The surface this binder covers on elongation factor 1-beta is a stretch of beta strands and their adjoining loops, with a mix of charged and hydrophobic side chains.

Target sequence: MGMVAMTYKLNPNSEVEDINAESIAEAVKSLASDSYDIQAVDVKPLAFGLKFVQVHVVMSDKEGGLSDAFEEKMSLIHGVGEIEVLSMGLL

The starting design is a helical minibinder of 83 residues: SREAREFRRFMGRVLARALRVAVRALRRGRRNAISLAQDVLREGAEEAQRRFPSPKYYREGRRRAKAFLRLLRRVRRAYRAAQ

A model of the two together, with the target as the first chain:
Amino acid sequence: MGMVAMTYKLNPNSEVEDINAESIAEAVKSLASDSYDIQAVDVKPLAFGLKFVQVHVVMSDKEGGLSDAFEEKMSLIHGVGEIEVLSMGLL
Amino acid sequence: SREAREFRRFMGRVLARALRVAVRALRRGRRNAISLAQDVLREGAEEAQRRFPSPKYYREGRRRAKAFLRLLRRVRRAYRAAQ
Repeated sequence: MGMVAMTYKLNPNSEVEDINAESIAEAVKSLASDSYDIQAVDVKPLAFGLKFVQVHVVMSDKEGGLSDAFEEKMSLIHGVGEIEVLSMGLL
Repeated sequence: SREAREFRRFMGRVLARALRVAVRALRRGRRNAISLAQDVLREGAEEAQRRFPSPKYYREGRRRAKAFLRLLRRVRRAYRAAQ
């Protein structure tokens, strides 16, 4: 039925000191709702102990703006910088 | 020291290559330019940690990586503004 699977990469905000990727991952998990079925949240190595967060989420494609709203919520998490869409798949 | 010069030279090459990858991807309209550059950085950082295991190079590498991420964000922003 009209569902979309999104994979996001949450890049660290380079202007924030002591970014805690695990805290970011927990904050993303708390965004789970009837609208956002969070499938996975992974903390991955970037370089020299810097890390990033990867998010796999499923949401309806029938309501406009769900992905925009989810991306905005994630952008407000302390330490989140650029958000990239790594993949998008209709289910 | 010689080792310090070797580290700086190695990191310089890694960061230059990562930047070229990002710029090429941005010129082609790719949405994953930051990720592509970061893959280059990650591979280079792993090698740097193997070749230069001293804590001082880890700290210097981390400092350089942070500065590069700031540069990369500015470069991406500039390309988006020009579109």

Every structure and binding outcome here is computed, not measured. Each mutant is compared with the parent sequence, the best design up to that point. Changed residues belong to the binder, and the partners they touch belong to the target.

The first mutant changes glycine 61 to tyrosine, arginine 62 to glycine and arginine 70 to lysine. In helix 3, Gly61 grazes Phe48, Arg62 hydrogen-bonds to the Phe48 backbone and lies against Phe48 and Leu50, and Arg70 touches Ser14. Predicted binding verdict: greatly worsened. No reliable placement emerges, perhaps because Arg62's grip is gone or tyrosine crowds the Phe48 loop.

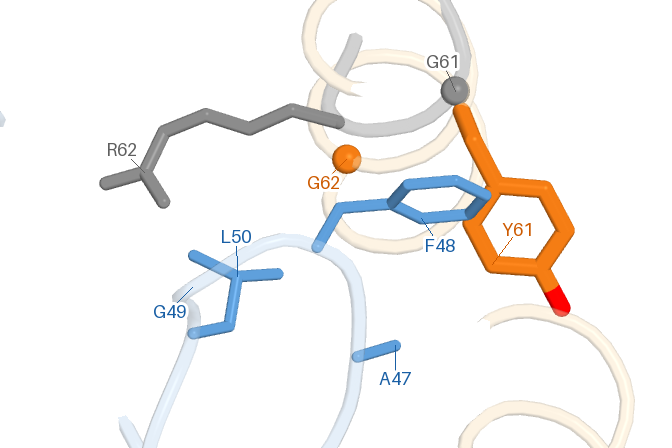
Arginine 62 to glycine and glycine 61 to tyrosine, overlaid on the parent's pose near Phe48 and Leu50, with old side chains gray, new ones orange and target residues blue. These views use one predicted model apiece and draw its polar contacts as dashes; the text goes by what most predictions agree on, which may be fewer bonds.

Next come glycine 12 to alanine and isoleucine 34 to threonine. Gly12 has no lasting partner, while Ile34, in helix 2, rests on Glu82 and Glu84 and makes a backbone hydrogen bond to Glu84. These changes leave predicted affinity about the same, and the parent stays. Thr34 keeps the Glu84 contacts and hydrogen-bonds to Glu82, apparently an even trade for the lost packing.

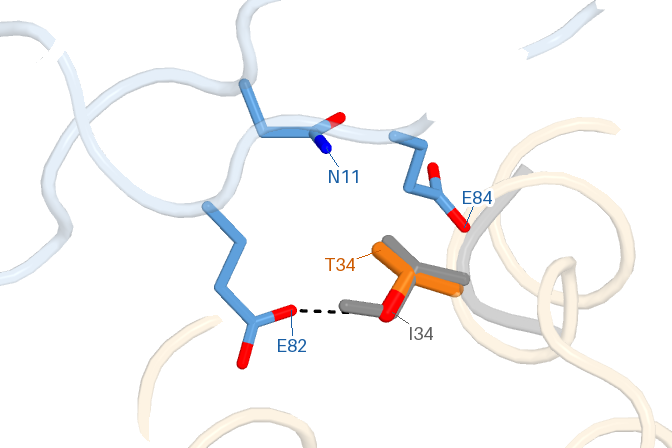
Isoleucine 34 to threonine, beside Glu82 and Glu84.

Methionine 11 to arginine is paired with glutamine 38 to phenylalanine. Met11, in helix 1, leans on Phe48; Gln38, in helix 2, hydrogen-bonds to Lys9 and Asn11 and touches Leu46. The expected effect on binding is unfavorable. Phe38 meets Leu46 and Ala47 but cannot replace those hydrogen bonds, and Arg11 finds no stable partner. The binder's Ala48 and Gln49 also leave Phe48, so both patches probably suffer.

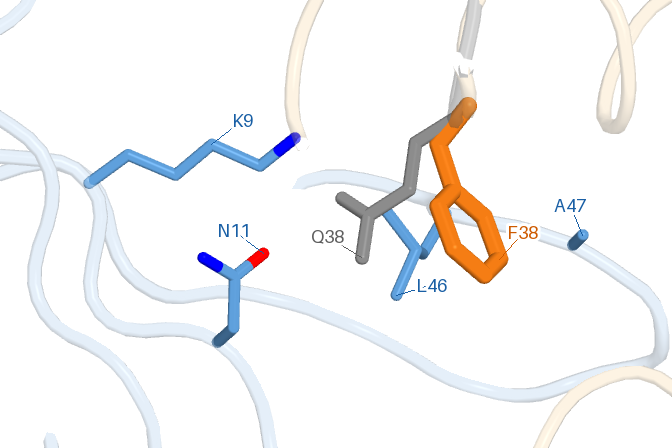
Glutamine 38 to phenylalanine, among Lys9, Asn11, Leu46 and Ala47.

Now take serine 35 to threonine, arginine 42 to glutamine and leucine 71 to alanine. Ser35 hydrogen-bonds to Lys9 and, through a backbone bond, to Glu84. Arg42 lies on Leu46, and Leu71 has no regular partner. Computed binding verdict: improved, so all three changes enter the parent sequence. Thr35 trades the Lys9 hydrogen bond for packing on Lys9 and Leu86 and adds a bond to Glu84, plausibly because threonine offers both a methyl and a hydroxyl. Gln42 keeps Leu46 and bonds to the Pro45 backbone. Either could contribute.

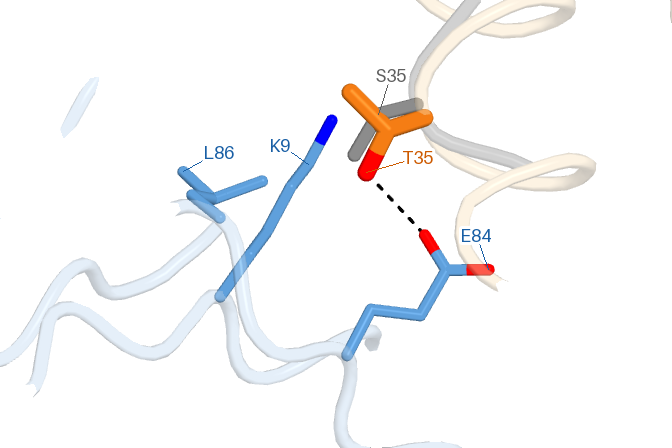
Serine 35 to threonine, with Lys9, Glu84 and Leu86.

Another mutant combines isoleucine 34 to valine, arginine 62 to leucine and arginine 73 to glutamate. Ile34 sits on Glu82 and Glu84, Arg62 bonds to the backbone of Phe48 and Gly49, and Arg73 bonds to Asn13 and forms a salt bridge with Glu82. Together the changes decrease modelled affinity. Val34 retains only Glu84, Leu62 only Leu50, and Glu73 scarcely reaches the target. Lost hydrogen bonds and a negative charge near Glu82 are likely costs.

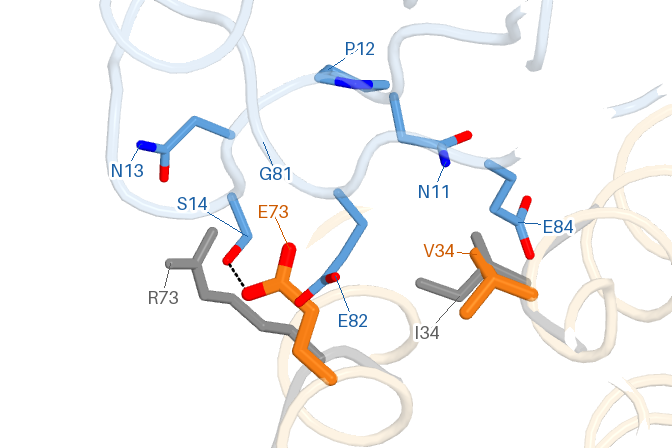
Arginine 73 to glutamate and isoleucine 34 to valine, near Asn13, Glu82 and Glu84.

Consider isoleucine 34 to asparagine, tyrosine 58 to methionine and glycine 61 to valine. Ile34 contacts the two glutamates. Tyr58, in helix 3, lies against Phe48 and bonds to the backbone of Phe48 and Gly49, with Gly61 close by. The predicted effect is strongly unfavorable, leaving no dependable pose. Methionine lacks tyrosine's ring and hydroxyl, a possible cause, though the other changes may share the blame.

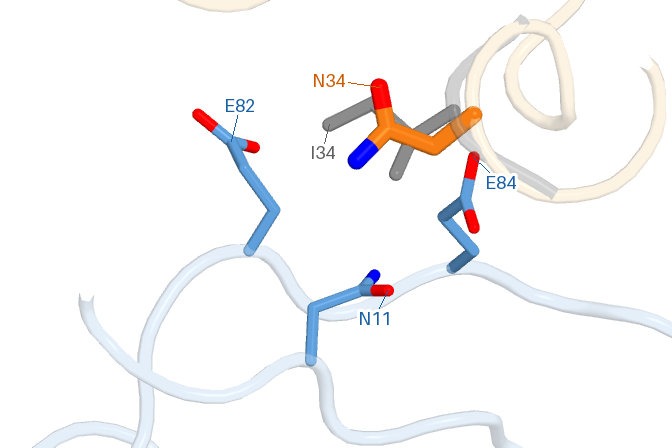
Isoleucine 34 to asparagine, with Asn11, Glu82 and Glu84.

Methionine 11 to tyrosine comes with threonine 35 to glutamate. Met11 touches Phe48, and Thr35 sits among Lys9, Glu84 and Leu86. Expected binding verdict: much worsened. Tyr11 still meets Phe48, but Glu35 loses Lys9 and the extra hydrogen bond to Glu84. Placing a carboxylate beside Glu84 may be repulsive.

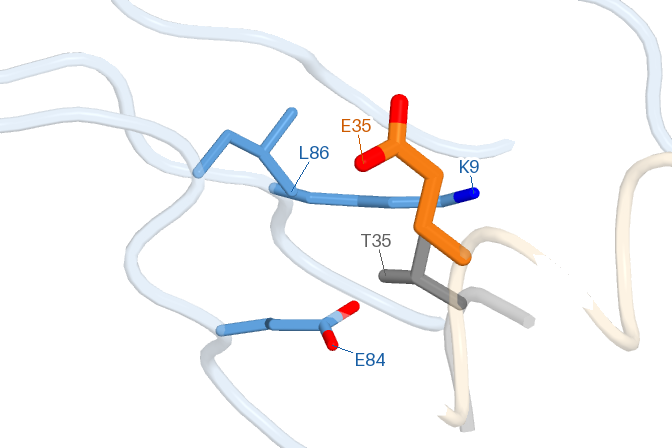
Threonine 35 to glutamate, with Lys9, Glu84 and Leu86.

The following mutant changes leucine 41 to valine and leucine 69 to phenylalanine. Leu41, in helix 2, rests on Ala47, and Leu69, in helix 3, on Leu46. The pair lowers predicted affinity. Both replacements merely brush the target, and the binder's Gln42 loses its bond to Pro45. Shape seems to matter here as well as hydrophobicity.

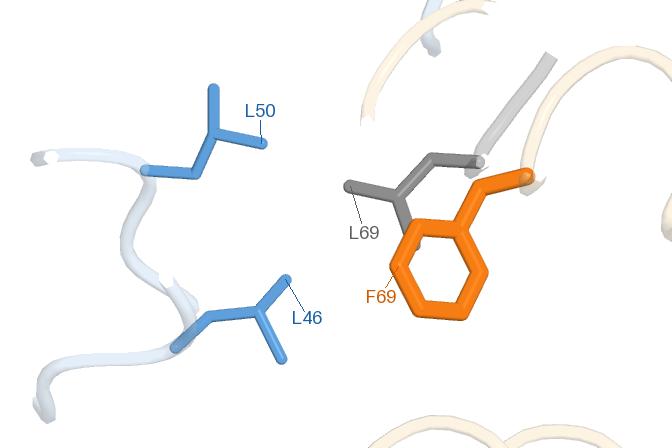
Leucine 69 to phenylalanine, near Leu46 and Leu50.

Next are glutamine 42 to methionine, alanine 45 to proline and arginine 62 to isoleucine. Gln42 bonds to the target's Pro45, Ala45 nestles against Ala47 and Phe48, and Arg62 holds the Phe48 loop. The computed effect is severely unfavorable, with no credible placement. Proline may distort helix 2, and neither methionine nor isoleucine can reproduce the old side-chain hydrogen bonds.

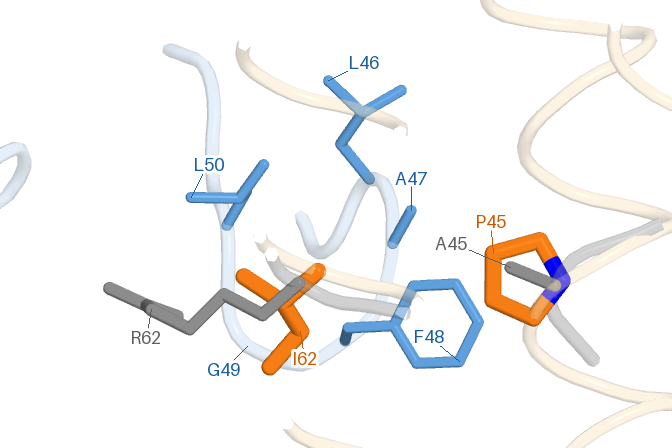
Arginine 62 to isoleucine and alanine 45 to proline, superimposed on the parent's pose beside Ala47, Phe48 and Leu50.

Arginine 31 to glutamine accompanies arginine 62 to valine. Arg31, in a loop, only skims Glu84, whereas Arg62 bonds to Phe48 and Gly49 and lies on Leu50. Modelled binding verdict: sharply worsened. Gln31 skims Glu84 as before, but Val62 hardly reaches Phe48. This points to position 62, where arginine's long chain can pack while its tip donates hydrogen bonds.

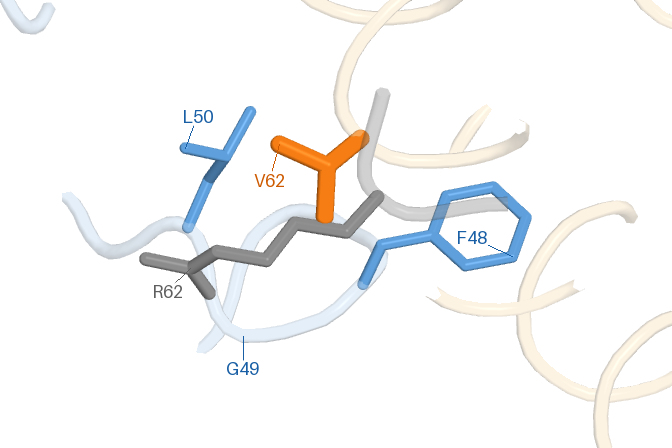
Arginine 62 to valine, with Phe48, Gly49 and Leu50.

Now glutamine 49 to isoleucine joins leucine 69 to valine. Gln49, in helix 2, touches Phe48, and Leu69 touches Leu46. The changes reduce expected affinity. Ile49 keeps its contact, while Val69 only grazes Pro12 and Leu46. With both a larger and a smaller replacement losing that packing, leucine appears the better fit.

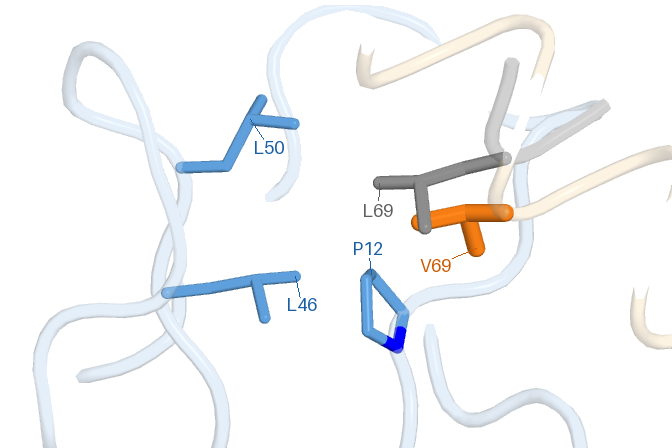
Leucine 69 to valine, near Pro12, Leu46 and Leu50.

Take leucine 41 to glycine with arginine 73 to histidine. Leu41 rests on Ala47, and Arg73 engages Asn13 and Glu82. The predicted effect is highly unfavorable. Gly41 loses contact, and the binder's Gln42, Ala45 and Ala48 each give up an interaction, suggesting that glycine loosens helix 2. His73 touches Glu82 without the salt bridge, which may add to the cost.

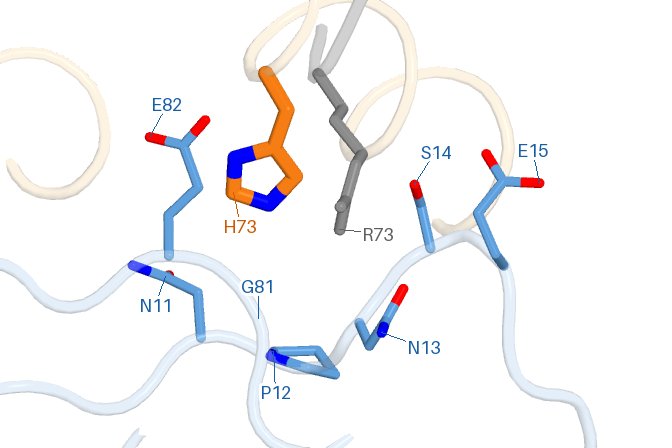
Arginine 73 to histidine, with Asn13 and Glu82.

Tyrosine 58 to valine is combined with glycine 61 to methionine. Tyr58 bonds to the Phe48 loop, which Gly61 just brushes. Computed binding verdict: greatly worsened, with no trustworthy pose. Valine cannot supply tyrosine's hydrogen bonds, and methionine may lack room; the two explanations cannot be separated.

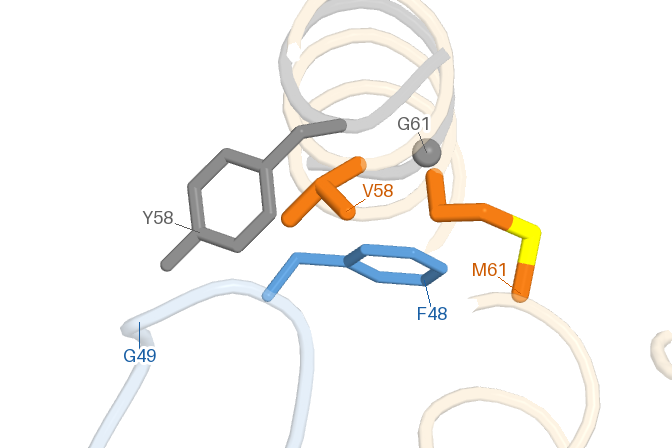
Tyrosine 58 to valine and glycine 61 to methionine, placed on the parent's pose beside Phe48 and Gly49.

Another mutant changes tyrosine 58 to serine and arginine 70 to methionine. Tyr58 holds Phe48 and Gly49, while Arg70 touches Ser14 and bonds to its backbone. Modelled affinity falls steeply, and the binder has no convincing placement. Gly61 is intact this time, which strengthens the case for tyrosine's reach and ring, although losing Arg70 may matter too.

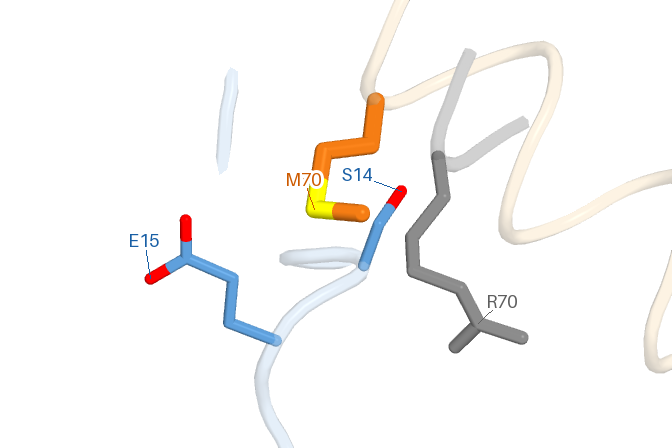
Arginine 70 to methionine, with Ser14 and Glu15.

Next come alanine 33 to isoleucine, lysine 66 to arginine and arginine 73 to tyrosine. Ala33 makes a backbone bond to Glu84, Lys66 lies on Leu50, and Arg73 engages Asn13 and Glu82. The expected effect is favorable, and all three changes pass into the parent sequence. Ile33 keeps the backbone bond. Arg66 retains Leu50, bonds to the Ser14 backbone and forms a salt bridge with Glu17. Tyr73 spreads across Asn11, Ser14 and Glu82 and bonds to the Pro12 backbone. The binder's Arg77 now pairs with Glu82, perhaps making up for Arg73's charge.

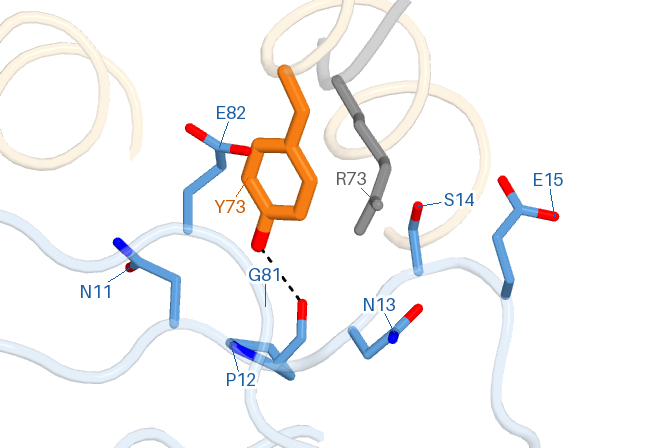
Arginine 73 to tyrosine, among Asn11, Pro12, Ser14 and Glu82.

Glutamine 49 to glutamate is paired with alanine 65 to valine. Gln49 touches Phe48, while Ala65, in helix 3, falls just short of packing on Ala47, Phe48 and Leu50. Predicted binding verdict: improved, and both changes are kept. Val65 settles against those residues, probably filling a hydrophobic gap. Glu49 adds a bond to the Phe48 backbone, so the credit may be shared. The binder's Leu41 no longer packs on Ala47, nor Arg62 on Phe48.

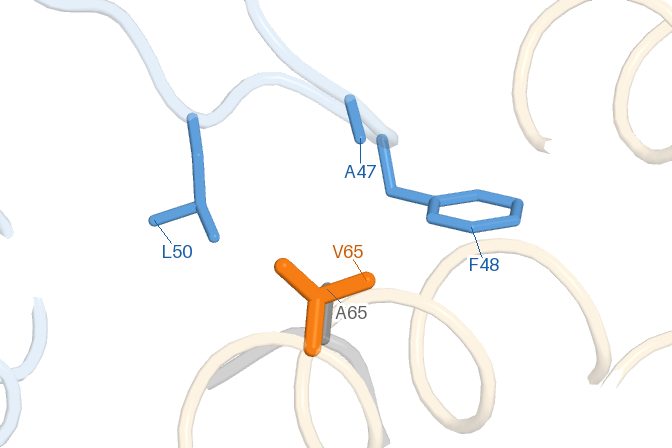
Alanine 65 to valine, with Ala47, Phe48 and Leu50.

This mutant is the best design overall, with a confidently modelled interface and predicted binding far better than at the start: SREAREFRRFMGRVLARALRVAVRALRRGRRNIITLAQDVLQEGAEEAERRFPSPKYYREGRRRVRAFLRALYRVRRAYRAAQ

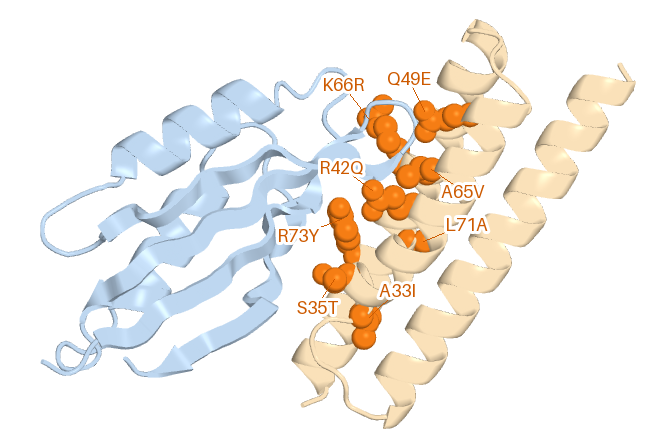
The whole final complex, with the target pale blue, the binder pale orange and side chains that differ from the start as orange spheres.

Because the changes come in groups, the lessons for single positions are inferences. The predictions favor surrounding the target's Phe48 loop with hydrophobic packing from the binder's Met11, Ala45, Ala48 and Val65, and hydrogen-bonding to its backbone through Tyr58, Arg62 and Glu49. Along the strands, they favor a backbone bond from position 34 to Glu84, with neutral polar side chains at Thr35, Gln38 and Gln42. Toward Ser14 and the acidic Glu15, Glu17 and Glu82, they favor arginines at binder positions 66, 70, 76 and 77, around a tyrosine at 73.

They disfavor mutants that replace Tyr58 or Arg62, add bulk at Gly61, reshape the leucines at 41 and 69, put proline or glycine into helix 2, or place glutamate at 35 or 73 beside the target's own acids.